# Nanobody interface chemistry on a bacterial CPCC domain protein

A surface that mixes acidic side chains, exposed backbone and small hydrophobic patches poses a chemical problem: a binder must cover the nonpolar parts while replacing the hydrogen bonds that polar groups made with water. The target here, a bacterial cysteine-rich CPCC domain-containing protein, presented such a site.

Target sequence: MAVDASLHACPCCGKRTLPERGHYDICDNCDWEDDPSQESSPDRGGGANVVSLEEARKNYAKYGVSDPVDCTR

Starting nanobody (VHH): QLQLVESGGGLVQAGGSLRLSCTASGSTKLMGWFRQGPGKEREFVASIKVNNGDTYYVDSVKGRFTISRDNAKNTLYLQMNSLKSEDTAVYYCAAISRYYRRGFSHWGKGTRVTVSS

Here is the predicted structure of the unmutated complex.
């Protein structure tokens, strides 16, 4: 699938997956939910994502996903 | 319901090789291997993105292990070369399904690998 030039980069993985920035869209590549408060405060967990953006970036580099932990249990 | 079935574990001498397999019964976004050694927490080994083949490895296995996938067979592989005693563990296939985005939520029962000195 070709990358749509109108898509915006995910703050976690950098892939162009977001139709807009800061609108809580979920990145299809790494599953980061684009919470603008967590982008503004990258060390803050407990927003739309349990992990902070800083932690999510480390997780993506290591695992290929923003949060490898199944938190449904 | 996504199911993951591992095979290929066994006993091997240090320096040897094994190839693990994992067949998935459904669609996945990311597949990977974790392992749990005696008295240790389960740890990440490697993963592969289904859509583009990008791979991720824990540092201790880089250059020795290769993760790969056969899309037609929906089968994940882990080629383990230059095995060391510290690689002894139960190896688990894990996946992030296309249906749920809750991390690695699907797990196989594991296959045991023992590396003897």
């Amino acid at each position: 699938m070709a990358v749509d030039a109108s898509l915006h980069a995910c703050p976690c993985c950098g892939k162009r997956t977001l139709p807009e920035r800061g609108h809580y869209d979920i990145c299809d590549n790494c599953d980061w939910e684009d919470d603008p408060s967590q982008e503004s405060s990258p060390d803050r967990g407990g927003g739309a994502n349990v992990v902070s953006l800083e932690e999510a970036r480390k997780n993506y580099a290591k695992y290929g996903v923003s949060d490898p932990v199944d938190c449904t249990r | 319901q996504l199911q993951l079935v591992e095979s290929g574990g066994g006993l091997v001498q240090a320096g040897g090789s094994l190839r693990l397999s994992c067949t998935a019964s459904g669609s996945t976004k990311l597949m990977g291997w974790f392992r749990q050694g005696p008295g240790k927490e389960r740890e990440f080994v490697a993963s592969i993105k289904v859509n583009n083949g990008d791979t991720y490895y824990v540092d201790s296995v880089k250059g020795r292990f290769t993760i790969s996938r056969d899309n037609a067979k929906n089968t994940l592989y882990l080629q383990m070369n230059s095995l060391k005693s510290e690689d002894t563990a139960v190896y688990y296939c894990a996946a992030i399904s296309r249906y749920y985005r809750r991390g690695f939520s699907h797990w196989g029962k594991g296959t045991r690998v023992t590396v003897s000195s």

All structures and binding outcomes below came from computational prediction, not measurement. Numbering runs sequentially along each chain rather than by an antibody scheme.

Initially, binder Leu30 and Ile96 lay against target Val65, while binder Phe44, Ser47 and Tyr56 met the helix ending at target Tyr63. Binder Lys29 paired with target Asp31, and binder Phe104 rested on target Pro68. A script made each mutation on the current lead, which was replaced only when a mutant ranked better.

## The target loop from Val65 to Asp70

The first mutant changed binder serine 105 to alanine, where the serine touched target Asp70. It ranked about level with the starting design. Alanine kept the contact, suggesting that the hydroxyl contributed little.

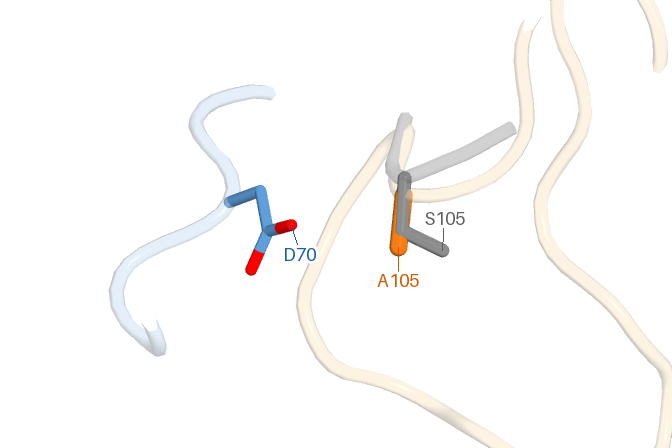
Binder serine 105 to alanine beside target Asp70, with the old side chain gray, the new one orange and the target blue. Throughout, dashed lines are the polar contacts of just the one model drawn; the text goes by what most predictions agree on, which may be fewer bonds.

Binder leucine 30 to phenylalanine enlarged a side chain resting on target Val65. This mutant underperformed in silico. The ring still reached Val65, but binder Lys29 lost its hydrogen bond to the target Asp28 backbone, and binder Arg101 left target Asp31. The extra bulk probably disturbed these neighbors, outweighing a new hydrogen bond from binder Lys49 to target Asn29.

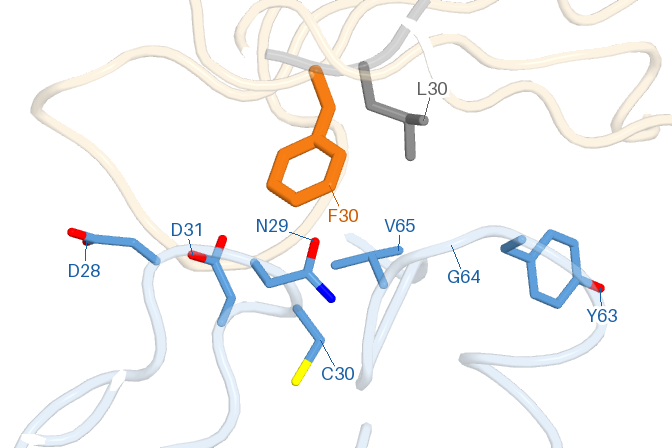
Binder leucine 30 to phenylalanine among target Asp28 to Asp31 and Tyr63 to Val65.

## The helix end and its neighboring loops

Binder tyrosine 56 to arginine replaced a ring lying across target Lys62, Tyr63 and Gly64. The mutant ranked better and became the current lead. Arginine kept that packing and hydrogen-bonded to the backbone of target Tyr60 and Ala61. Carbonyls at the end of a helix often lack partners, so a long donor plausibly suited the spot. Elsewhere, binder Arg42 engaged target Cys71 and Thr72, binder Arg101 bonded to target Asn49, and binder Lys49 stopped packing against target Gly64.

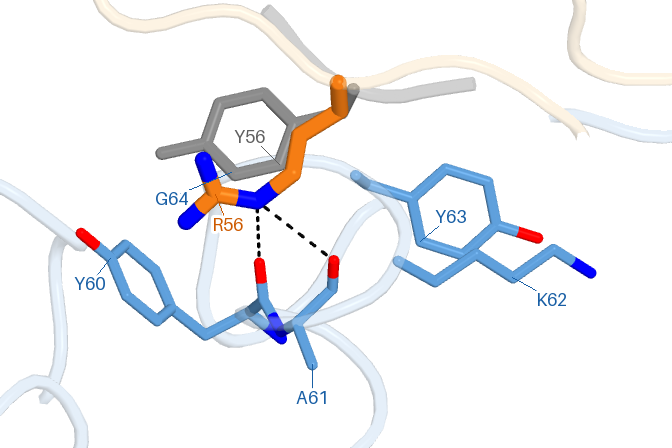
Binder tyrosine 56 to arginine beside target Tyr60 to Gly64.

Binder glycine 103 to tyrosine altered a residue in the nanobody's third binding loop that only grazed target Asp67, Pro68 and Val69. It ranked far worse. No reliable binding arrangement emerged, leaving no contacts to interpret. There may have been no room for a ring, or the loop may have needed glycine's backbone freedom.

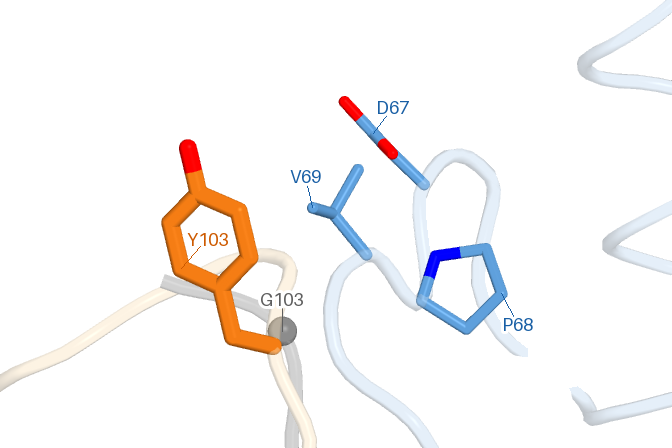
Binder glycine 103 to tyrosine near target Asp67, Pro68 and Val69.

Binder lysine 49 to asparagine shortened a residue that hydrogen-bonded to the backbone of target Asn29 and Gly64. This mutant outperformed the current lead in silico and replaced it. Binder Asn49 gave up those backbone bonds for a different hydrogen bond to target Asn29, and binder Asn52 gained one there too. A compact, neutral amide seemingly fitted this polar spot better than a flexible, charged chain.

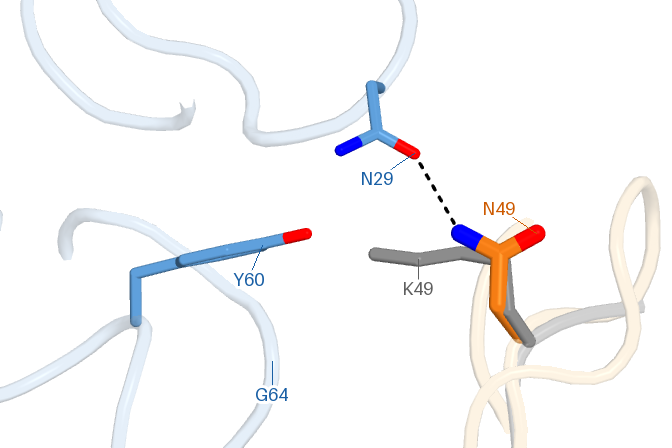
Binder lysine 49 to asparagine with target Asn29, Tyr60 and Gly64.

Binder arginine 102 to threonine removed a charge that by then only brushed target Val69. The ranking hardly moved. Threonine stayed equally peripheral, which probably explained the tolerance. New contacts from binder Lys29 to target Asp31 and from binder Arg101 to the target Ala48 backbone brought no evident benefit.

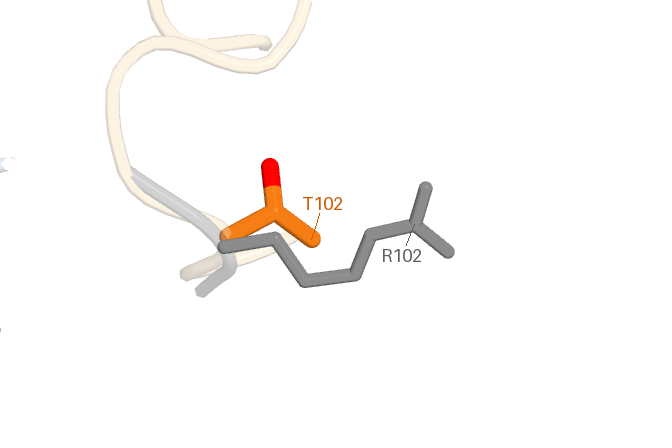
Binder arginine 102 to threonine, with no target residue near enough to draw.

Binder arginine 56 to tryptophan exchanged the residue that bonded to the backbone of target Tyr60 and Ala61 and covered Lys62 to Gly64. The mutant ranked better and was carried forward. Tryptophan kept the Tyr60 backbone bond, lost the one to Ala61, and lay along the whole target stretch from Tyr60 to Gly64. The likely advantage was that an indole combines a broad, rigid face with a hydrogen-bond donor.

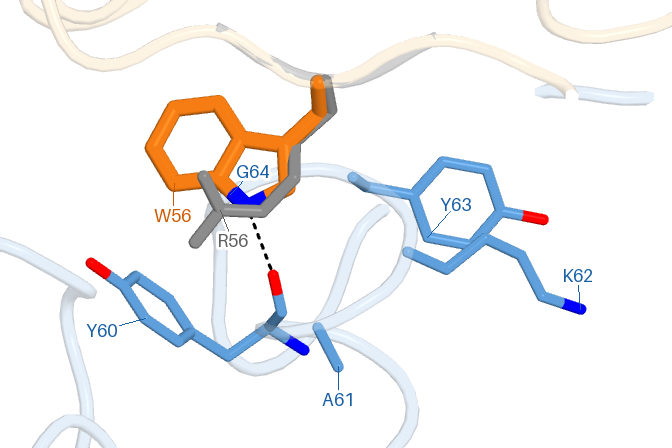
Binder arginine 56 to tryptophan alongside target Tyr60 to Gly64.

Binder tryptophan 56 to glutamate put an acid in place of the indole spanning that stretch. In silico, it underperformed by a wide margin. The binder shifted, and glutamate touched only target Lys62. Binder Lys29 lost a salt bridge to target Asp28, and binder Arg42 came off target Thr72. A carboxylate offers little nonpolar surface and cannot donate to carbonyls, which probably accounted for the drop.

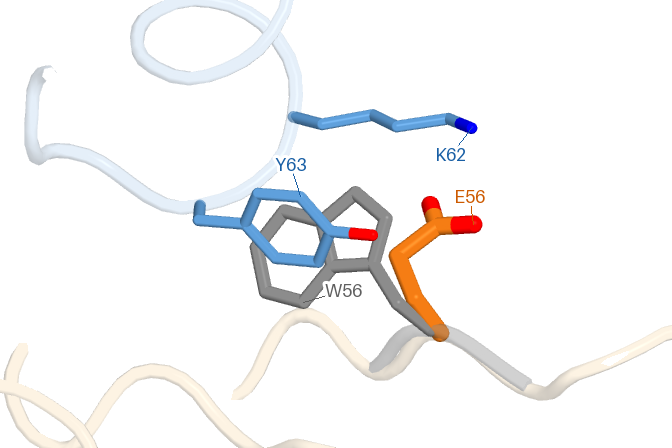
Binder tryptophan 56 to glutamate near target Lys62 and Tyr63, with the old binder overlaid on the new pose.

Binder isoleucine 96 to alanine trimmed a side chain that pressed against target Val65. The result ranked worse. Alanine made no lasting target contact, and binder Lys29, Arg42 and Trp56 lost interactions with target Asp28, Thr72 and Ala61, respectively. Such scattered losses suggested that isoleucine helped seat the whole interface.

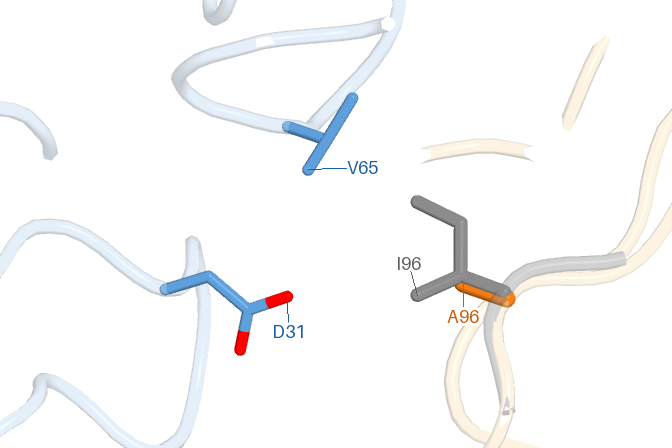
Binder isoleucine 96 to alanine with target Asp31 and Val65.

Binder tryptophan 56 to tyrosine restored the original residue where the indole covered target Tyr60 to Gly64. It underperformed the current lead in silico. Tyrosine hydrogen-bonded to target Tyr60, though not to its backbone, and no longer covered Ala61 or Lys62. An aromatic ring alone was apparently not enough.

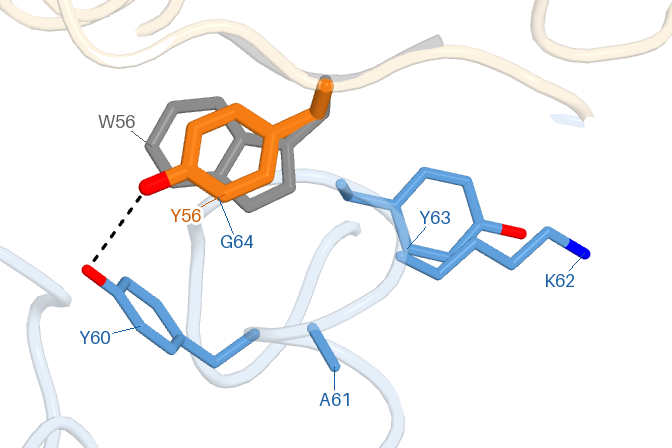
Binder tryptophan 56 to tyrosine against target Tyr60 to Gly64.

## Polar side chains across the binding face

Binder arginine 102 to lysine kept the charge at a position in glancing contact with target Val69. The two designs ranked alike. Lysine was just as marginal, again suggesting a permissive position, although binder Trp56 lost its packing against target Ala61.

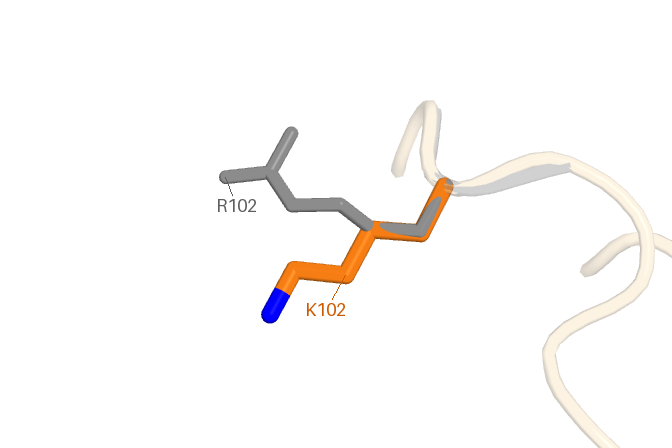
Binder arginine 102 to lysine, with no target residue close enough to show.

Binder asparagine 51 to histidine changed a residue in the second binding loop that had no stable target partner. The ranking was essentially unchanged. Histidine found no partner either, presumably leaving the interface as it was.

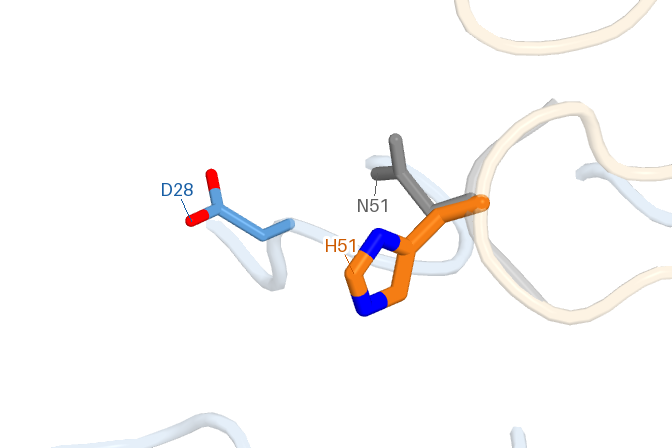
Binder asparagine 51 to histidine near target Asp28.

Next door, binder asparagine 52 to serine shortened a residue hydrogen-bonded to target Asn29. This mutant ranked on a par with the current lead. Serine made no persistent contact, so the bond appeared dispensable, perhaps because binder Asn49 still engaged the same target residue.

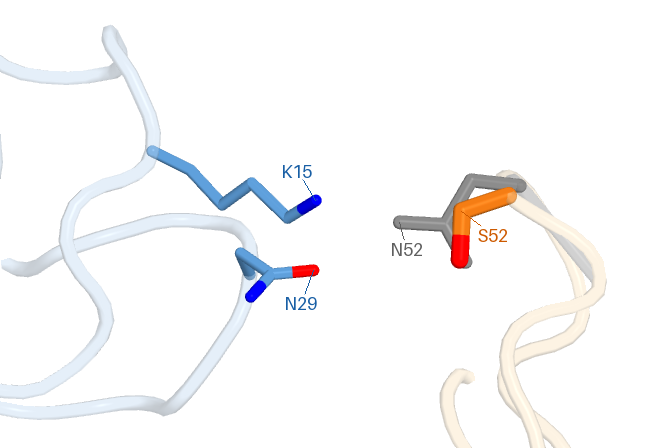
Binder asparagine 52 to serine with target Lys15 and Asn29.

Binder serine 47 to isoleucine replaced a small residue that hydrogen-bonded to the backbone of target Tyr63. The mutant ranked far worse, and the binder could not be placed with confidence. Isoleucine both removed the hydroxyl and added branched bulk close to the target backbone, and either could have been responsible.

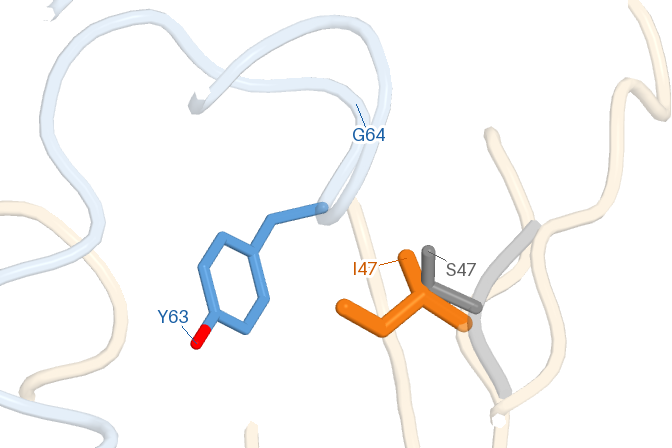
Binder serine 47 to isoleucine beside target Tyr63 and Gly64.

Binder arginine 101 to glycine removed a side chain that lay on target Ile26 and Asp31, hydrogen-bonded to target Asn49 and the Asp31 backbone, and formed a salt bridge with target Glu33. It ranked about the same as the current lead. Glycine held none of these contacts, and binder Lys29 lost its salt bridge to target Asp28. The contacts did not explain this tolerance.

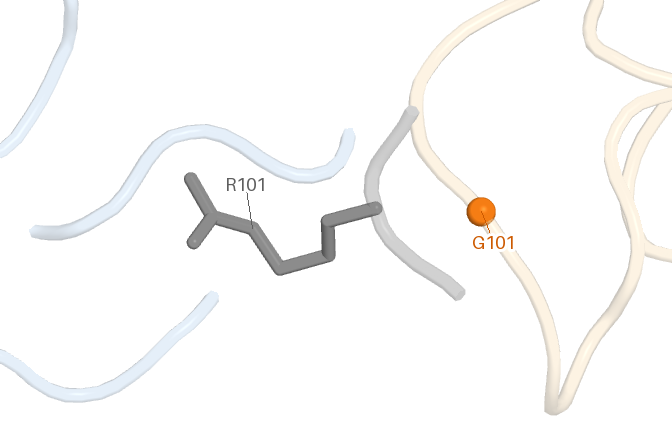
Binder arginine 101 to glycine, with the old binder overlaid on the new pose and no target residue within drawing range.

## The target helix and the adjacent rim

Binder tryptophan 56 to methionine substituted a flexible hydrophobic chain for the indole along target Tyr60 to Gly64. It underperformed in silico. Methionine retained most of the packing but missed target Ala61 and the Tyr60 backbone bond, consistent with a preference for both breadth and a donor.

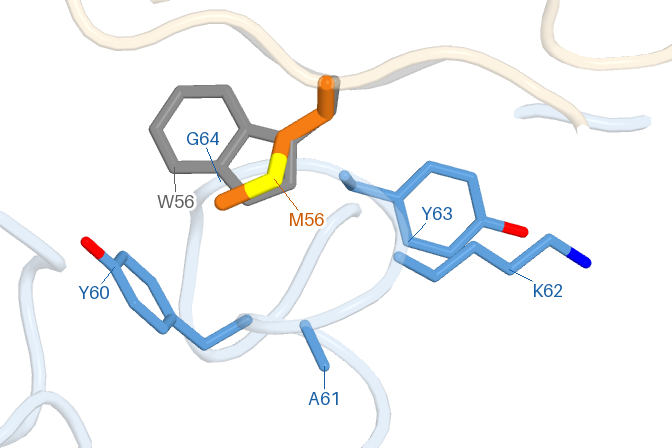
Binder tryptophan 56 to methionine beside target Tyr60 to Gly64.

Binder tryptophan 56 to glutamine placed an amide where the indole covered the helix end and bonded to target Tyr60. A worse ranking followed. Glutamine touched only target Lys62 and Tyr63 and made no hydrogen bond to the target. A donor seemed useful only when the side chain could hold it against the backbone.

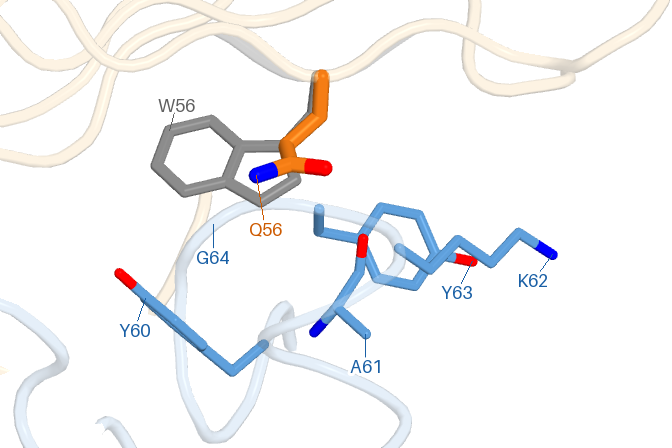
Binder tryptophan 56 to glutamine with target Tyr60 to Gly64.

Binder asparagine 51 to arginine added length and charge at a position lacking steady target contact. The mutant ranked neither better nor worse. Arginine formed a salt bridge with target Asp28, but exposed ion pairs compete with water, which may have cancelled any gain.

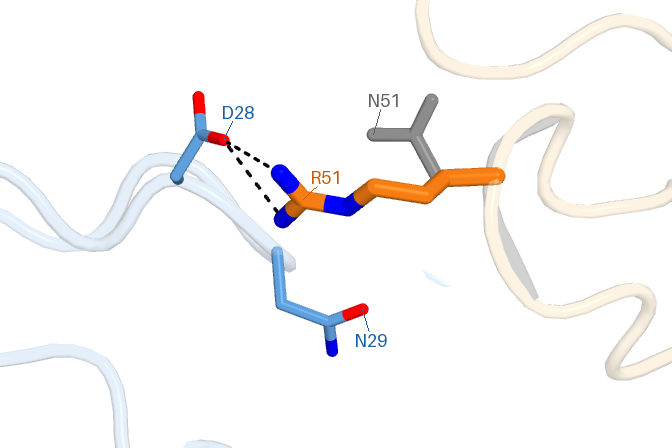
Binder asparagine 51 to arginine near target Asp28 and Asn29.

Binder aspartate 54 to glutamate lengthened an acid paired with target Lys15. The ranking held steady. Glutamate preserved the salt bridge and added a hydrogen bond to target Tyr60, so either acid appeared to serve.

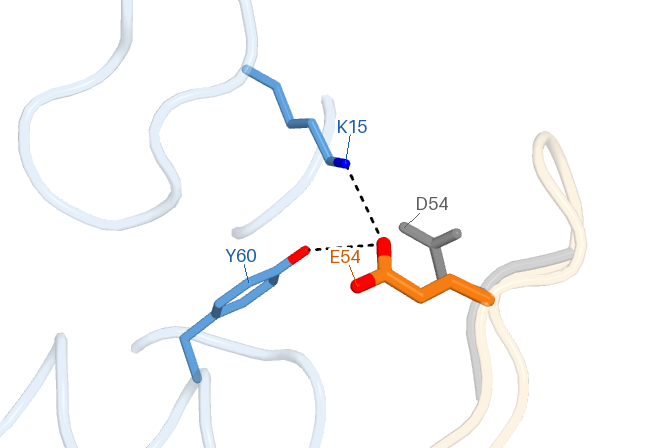
Binder aspartate 54 to glutamate with target Lys15 and Tyr60.

## The interface as a whole

The best design carried binder tyrosine 56 to tryptophan, reached by way of arginine, and lysine 49 to asparagine. It ranked far better than the starting nanobody, and its interface was predicted with confidence.

Final sequence: QLQLVESGGGLVQAGGSLRLSCTASGSTKLMGWFRQGPGKEREFVASINVNNGDTWYVDSVKGRFTISRDNAKNTLYLQMNSLKSEDTAVYYCAAISRYYRRGFSHWGKGTRVTVSS

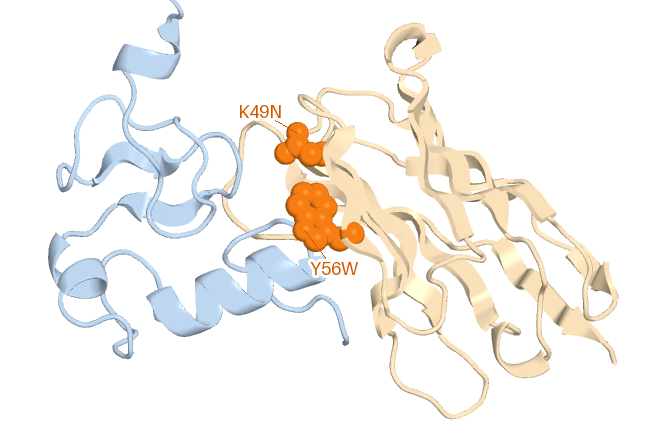
The final complex, with the target pale blue, the binder pale orange and side chains that differ from the start as orange spheres.

The predictions favored a binder that covered the target's helix end and bonded to its backbone. At binder position 56, that meant a broad side chain with a well-placed donor: tryptophan ranked above arginine, tyrosine, methionine and glutamine, and far above glutamate. They also favored a small polar serine at binder position 47, asparagine over lysine at 49, and aliphatic binder Leu30 and Ile96 against target Val65, although each of these preferences rested on a single comparison.

By the same predictions, the changes to avoid in the binder were bulk at Ser47 or Gly103, an acid at 56, an aromatic ring at 30 and a truncated side chain at 96. Binder positions 51, 52, 54, 101, 102 and 105 tolerated the substitutions tried, even when salt bridges came or went. Predicted binding appeared to depend more on a close fit from target Tyr60 to Val65 than on extra charge pairs around it.